A nanobody against a glycosyl transferase family 28 domain

We start with a nanobody that lies across a strand, a helix and the adjoining loops of its target, a glycosyl transferase family 28 C-terminal domain-containing protein from Alphaproteobacteria. The structures are computed, and every effect on binding comes from a calculated interface score rather than an experiment.

Target: MILLTIGTMLPFDRLVRVVDRWAGVHREEEVIAQIGDRGVYEPKHMQWMRFVPPDEFAAMVDRSRLLIAHAGTGSFLLAAERARPIVLFPRLAWLGEHTSDHQLQTARWLQHKRGVHIAMTEEELPSAIAAALAQPEVVVEPIPPYAPSPFLSRLRDALLN

Starting nanobody: DVQLVESGGGSVQAGGSLRLSCAASGRTSSINYLAWFRQAPGKEREFVVAIFRRSGFESYADSVKGRFTISVDNAKDTVYLQMNSLKPEDTAVYYCAANPQGRSLTEESYYWGLGTQVTVSS

Predicted complex (target, then binder):
Amino acid sequence: MILLTIGTMLPFDRLVRVVDRWAGVHREEEVIAQIGDRGVYEPKHMQWMRFVPPDEFAAMVDRSRLLIAHAGTGSFLLAAERARPIVLFPRLAWLGEHTSDHQLQTARWLQHKRGVHIAMTEEELPSAIAAALAQPEVVVEPIPPYAPSPFLSRLRDALLN
Amino acid sequence: DVQLVESGGGSVQAGGSLRLSCAASGRTSSINYLAWFRQAPGKEREFVVAIFRRSGFESYADSVKGRFTISVDNAKDTVYLQMNSLKPEDTAVYYCAANPQGRSLTEESYYWGLGTQVTVSS
Repeated sequence: MILLTIGTMLPFDRLVRVVDRWAGVHREEEVIAQIGDRGVYEPKHMQWMRFVPPDEFAAMVDRSRLLIAHAGTGSFLLAAERARPIVLFPRLAWLGEHTSDHQLQTARWLQHKRGVHIAMTEEELPSAIAAALAQPEVVVEPIPPYAPSPFLSRLRDALLN
Repeated sequence: DVQLVESGGGSVQAGGSLRLSCAASGRTSSINYLAWFRQAPGKEREFVVAIFRRSGFESYADSVKGRFTISVDNAKDTVYLQMNSLKPEDTAVYYCAANPQGRSLTEESYYWGLGTQVTVSS
């Protein structure tokens, strides 16, 4: 099972639609999606909910083989906590998906982390998913309690914005 | 317009087993998400296990993983919770829950049973 989340605050129909299209072509994969309350696109090829409480969502993550998420730091932290590979897809300010390029900056910062796969465009998403599924043992590493100060500073900045 | 009735609660010694049942009635055909929650005295209700009825996808809280198993008999509209290797910390009222809208899994969106007491003595 592959688990998609766009968070709970902002719509992200562009990502939901692309993953839904992918699911329609890859019918051997079960996809479950949390798509928020504010989007208008309703998936045709995957199980979806608008909101899943944190404890129930964590239990779903533990049963997944891959996370697909918006490029928020919370998504990365979840993958690190649960030792899962993740595909990140950034919201874009010029498309009205976010008030800033915060997620684009987060994606660039995380792109070289173990177990993280970045798709910057819709066209890149299928390849990012395939790369993640080809390396199921390559998961996001836990954040050590003694992480270097520059890393912690970037993480705090990403969470505050 | 869904009613949920739990049964099978009781007292058992640590290491023992119990099987809870939850019979659904009313407009059950729209229900896809079924869950068990529990509440110990003085604590908040916590998630235990869920199943997506149609796909059979199951999810478990960390505290019960490997000990508890959820299942559904679609012919009887009944969901079961098999609890093995019970511990004193499993002592709680166990609630069956169903979400017919299935789109927002908030506490207010569930139909709830009345609960059944499980007591595990050391």

Numbering runs sequentially along each chain and follows no antibody scheme. In CDR2, F52 and F57 cover a hydrophobic patch formed by target M1, I32, M49 and M60. CDR3 runs alongside target residues 48 to 53, pairing backbone to backbone with R50 and F51. The nanobody's Y33 and Y110 hydrogen-bond to target E56, and its framework F47 rests against the same helix. This is our initial working design, and all changes are to the nanobody.

1. S104V+T106Y, in CDR3, is far inferior by the score. Originally S104 only grazes target D37, R50 and F51, while T106 rests on F51. The mutant cannot be placed with confidence. Extra bulk may crowd this stretch, but we cannot tell which change is responsible.

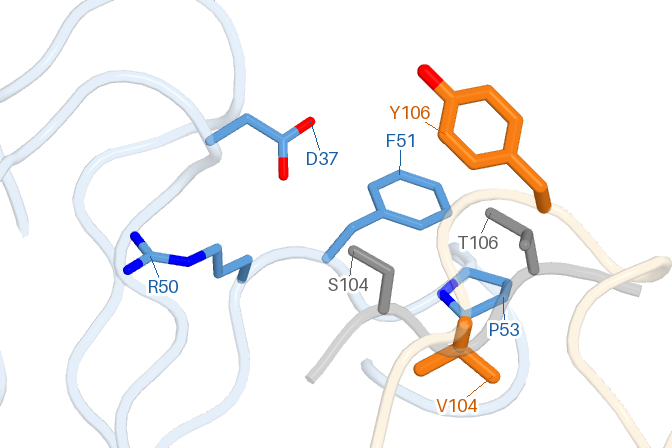
S104V+T106Y is overlaid on the earlier pose near target D37, R50, F51 and P53, with old side chains gray, new ones orange and target residues blue. Only one of the repeated predictions is pictured each time, with dashes for its possible hydrogen bonds; the text goes by what most predictions agree on, which may be fewer bonds.

2. With E58N, in CDR2, the modelled interface improves. The glutamate bonds to target R63 only through its backbone. Asparagine keeps that hydrogen bond and adds one from its side chain, and nanobody F47 gains contact with target D55. The shorter, neutral amide seems better placed to meet R63 than the acid. E58N enters the working design.

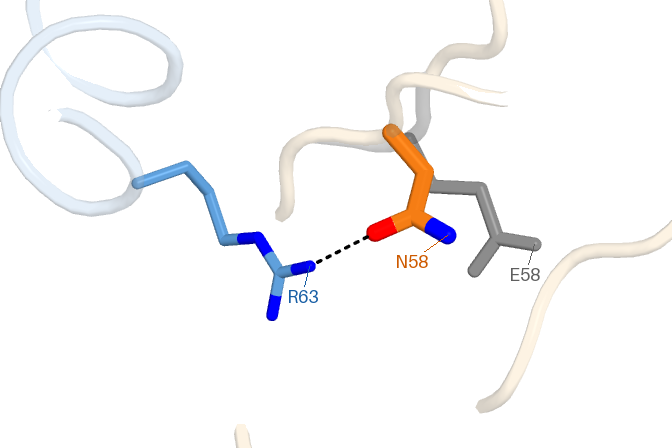
E58N is shown with target R63.

3. F52H underperforms badly in silico. The CDR2 phenylalanine sits against target I32, Q47, M49 and M60, and with histidine no reliable pose emerges. A smaller, polar ring is probably a poor match for this largely hydrophobic surface. We keep F52.

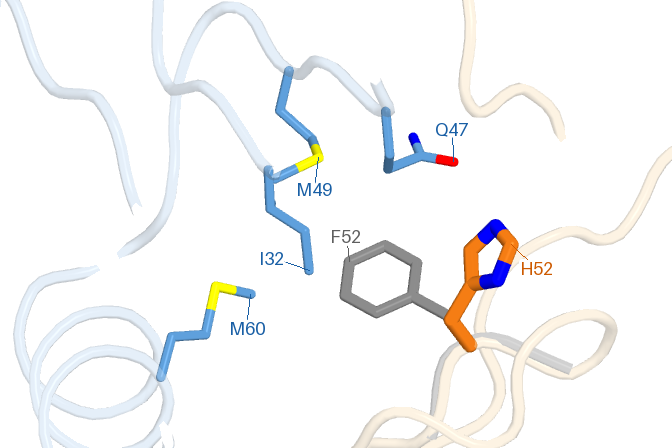
F52H is laid onto the earlier pose, among target I32, Q47, M49 and M60.

4. S55R makes the modelled interaction much weaker. This CDR2 serine hydrogen-bonds to target E30, so arginine might seem a natural partner, yet the mutant has no dependable placement. The contacts do not explain the loss in this background, and the working design stands.

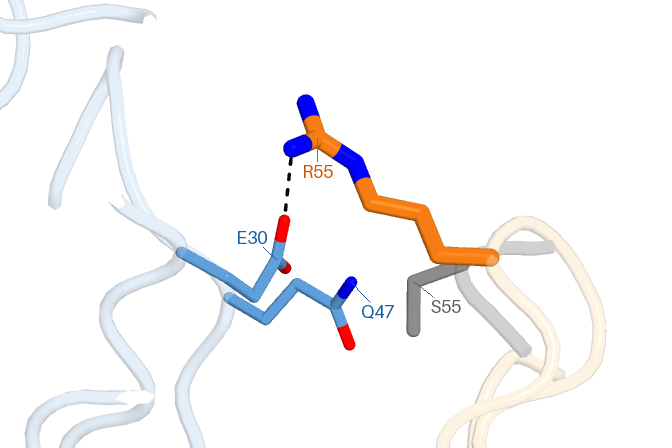
S55R is drawn beside target E30 and Q47.

5. With L105Y, the modelled interface deteriorates sharply. The CDR3 leucine nestles against target M49, V52 and P53 and pairs its backbone with F51. Tyrosine touches F51 and P53 but loses the backbone bond and the contacts with M49 and V52. Neighbouring CDR3 residues find new partners, while several other contacts go, including a salt bridge from nanobody D62 to target R82. The ring probably does not fit where the leucine does.

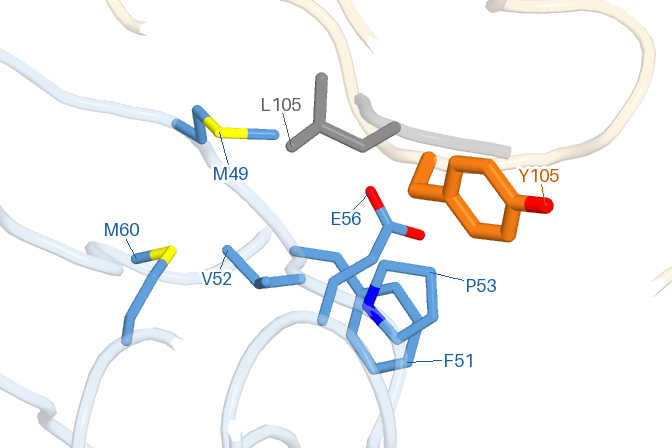
L105Y appears with target M49, F51, V52, P53, E56 and M60.

6. P100R+R103K, both in CDR3, is superior by the score. Neither proline nor arginine at 100 holds a steady target contact. Lysine at 103 keeps the backbone pairing with target R50 but gives up the arginine's contacts with W48. Meanwhile, nanobody G102 pairs its backbone with W48, Y33 reaches target M60, and S55 bonds to target Q47. Removing the proline may let the loop settle better, though this mutant alone cannot separate the changes. Both join the working design.

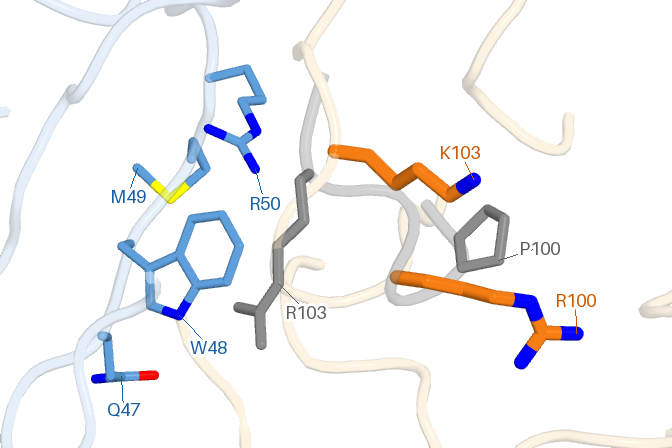
P100R+R103K is shown near target Q47, W48, M49 and R50.

7. K103R leaves the score essentially unchanged. Either residue pairs its backbone with target R50, although nanobody S104 now loses contact with target F51. Since restoring arginine costs nothing evident, the previous gain probably comes from P100R, acting indirectly through the loop. We stay with lysine.

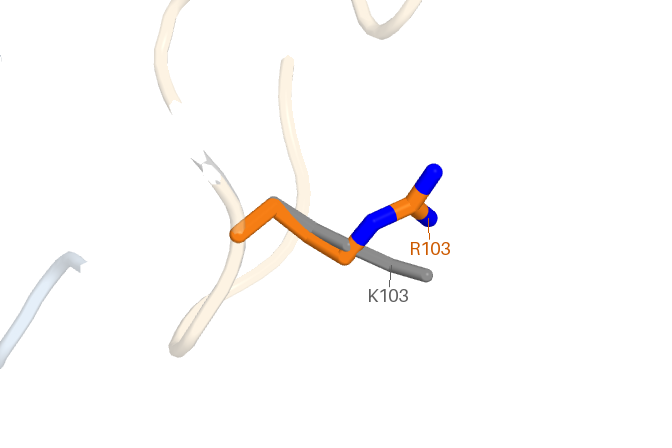
K103R is shown with no target residue near enough to draw.

8. G102P+K103S leaves the modelled interaction far weaker. These CDR3 positions supply the backbone bonds to target W48 and R50, and the mutant yields no trustworthy pose. Proline lacks a backbone NH and restricts the chain, which could disrupt the pairing, but the serine may contribute too.

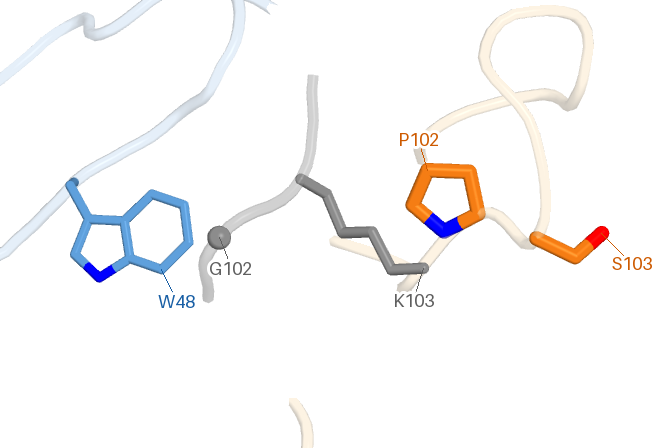
G102P+K103S is superimposed on the earlier pose beside target W48.

9. K103Y is heavily inferior by the score. The pose shifts, the backbone bond to target R50 disappears, and tyrosine only brushes M49 and R50. Lysine and arginine both serve here, so a flexible, positively charged side chain may suit this position better than a rigid ring.

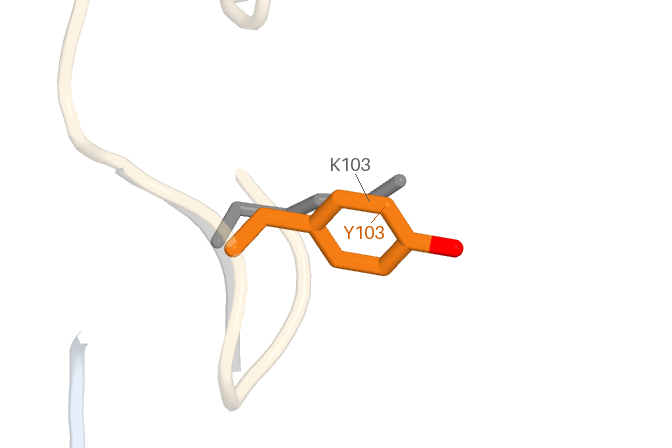
K103Y is pictured without target residues, as none lies close enough.

10. Under G102I, the modelled interface deteriorates severely. Glycine pairs its backbone with target W48, whereas the isoleucine mutant has no convincing placement. A branched side chain may obstruct that close approach or forbid the backbone shape it requires.

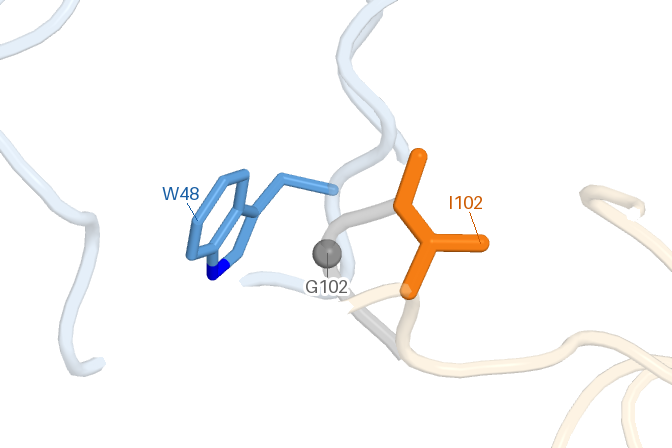
G102I is laid onto the earlier pose next to target W48.

11. F52V+S55T, in CDR2, underperforms by a wide margin in silico. F52 covers target I32, Q47, M49 and M60, and S55 bonds to E30 and Q47; with both replaced, the pose is uncertain. Valine is hydrophobic but probably too small to span the patch. That fits the histidine result, although threonine's share of the loss is unknown.

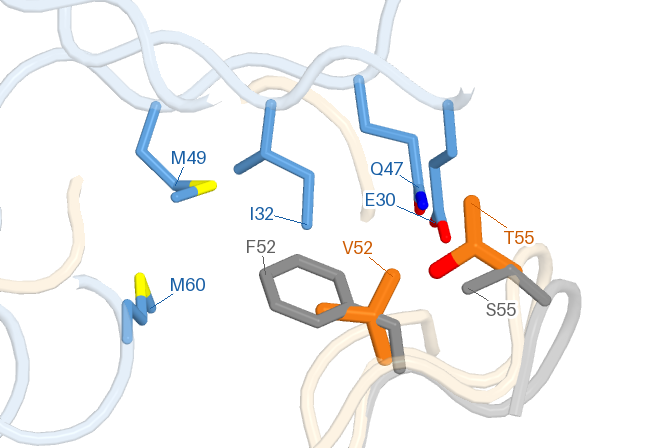
F52V+S55T is overlaid on the earlier pose with target E30, I32, Q47, M49 and M60.

12. With S104A, the modelled interaction gets much weaker. In the working design, this CDR3 serine hydrogen-bonds to target D37 and touches F51. Alanine removes only the hydroxyl, yet no reliable pose remains. Crowding is unlikely, so the hydroxyl seems to matter, whether through polar contacts or by shaping the loop.

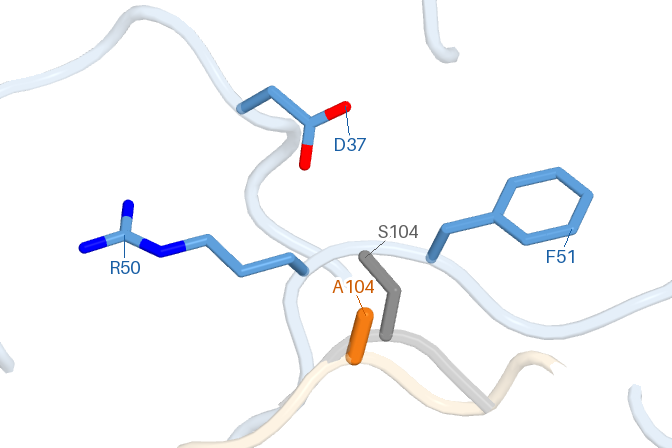
S104A is set on the earlier pose near target D37, R50 and F51.

13. G102S is far inferior by the score. The nanobody shifts, and serine barely reaches target E42 where glycine paired with W48. The bonds from nanobody K103 to target R50 and from S104 to target D37 also go, and new contacts elsewhere do not compensate. Even a small side chain appears to upset this part of CDR3.

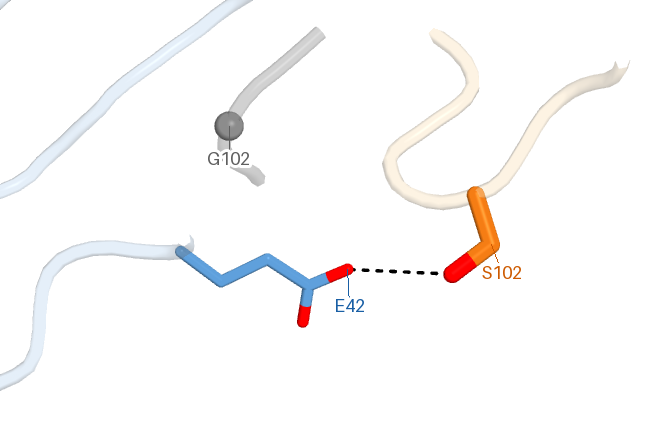
G102S is shown near target E42, with the old binder laid onto the new pose.

14. N58L weakens the modelled interaction greatly. Asparagine bonds to target R63 through both backbone and side chain, while leucine holds no steady target contact. Nanobody F57 also loses its contact with target M60. Leucine is similar in size but has no side-chain acceptor, which suggests that polarity matters here.

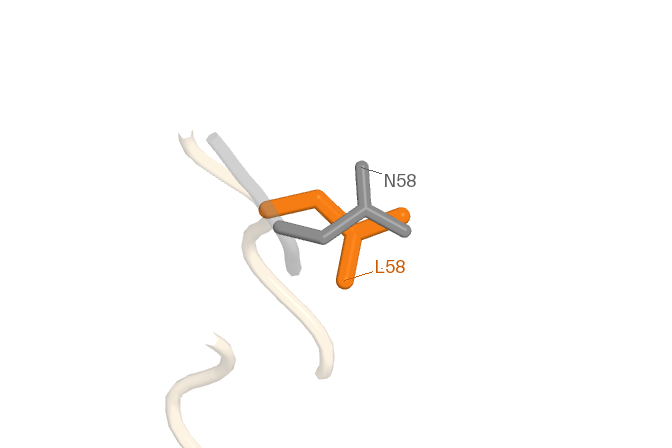
N58L is shown with the old binder laid onto the new pose and no target residue within drawing range.

15. S55R, now made with R100 and K103 present, outperforms the working design in silico. Serine's hydrogen bonds to target E30 and Q47 give way to an arginine that lies along E30 and bonds to the backbone of R27 and E29. Its length and charge plausibly suit this acidic loop. Nanobody R54 and Q101 gain contacts with target Q47 and W48 respectively, though S104 loses its bond to D37. The same change fares badly in mutant 4, so its effect seems to depend on the rest of the design, perhaps on how CDR3 seats the nanobody. We carry it forward.

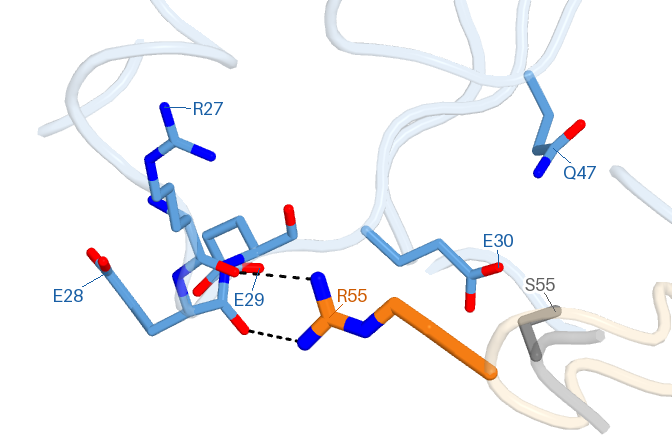
S55R is drawn with target R27, E28, E29, E30 and Q47.

The best design overall carries S55R+E58N+P100R+R103K. It is far superior to the start by the score, and its interface is predicted with confidence.

Final nanobody: DVQLVESGGGSVQAGGSLRLSCAASGRTSSINYLAWFRQAPGKEREFVVAIFRRRGFNSYADSVKGRFTISVDNAKDTVYLQMNSLKPEDTAVYYCAANRQGKSLTEESYYWGLGTQVTVSS

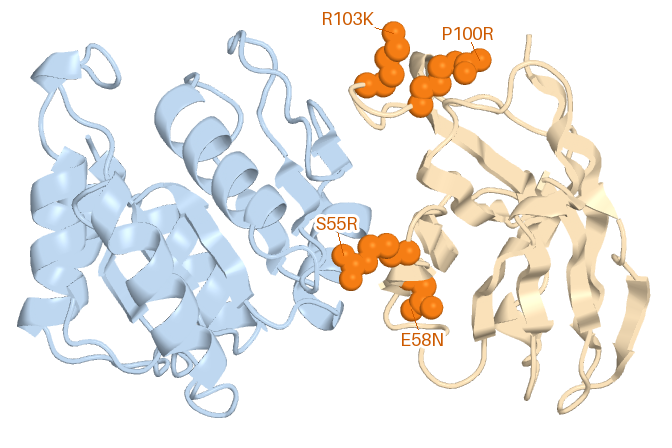
The final complex has the target in pale blue, the nanobody in pale orange and the side chains that differ from the start as orange spheres.

So what does this target want? The predictions favor a large, nonpolar ring at nanobody position 52, beside F57, covering the patch around target I32, M49 and M60. They also favor a CDR3 that pairs its backbone with target W48, R50 and F51, using glycine at 102, lysine or arginine at 103, serine at 104 and leucine at 105. Arginine appears preferable to proline at 100, despite making no steady contact.

Around that core, the models prefer asparagine at 58 to meet target R63 and, with the revised CDR3, arginine at 55 to reach the loop from target R27 to E30. Nanobody Y33 and Y110 bond to target E56 at both start and finish, though neither is varied. The predictions argue against a side chain at 102, tyrosine at 103 or 105, a smaller or more polar residue at 52, and loss of the polar group at 58 or 104.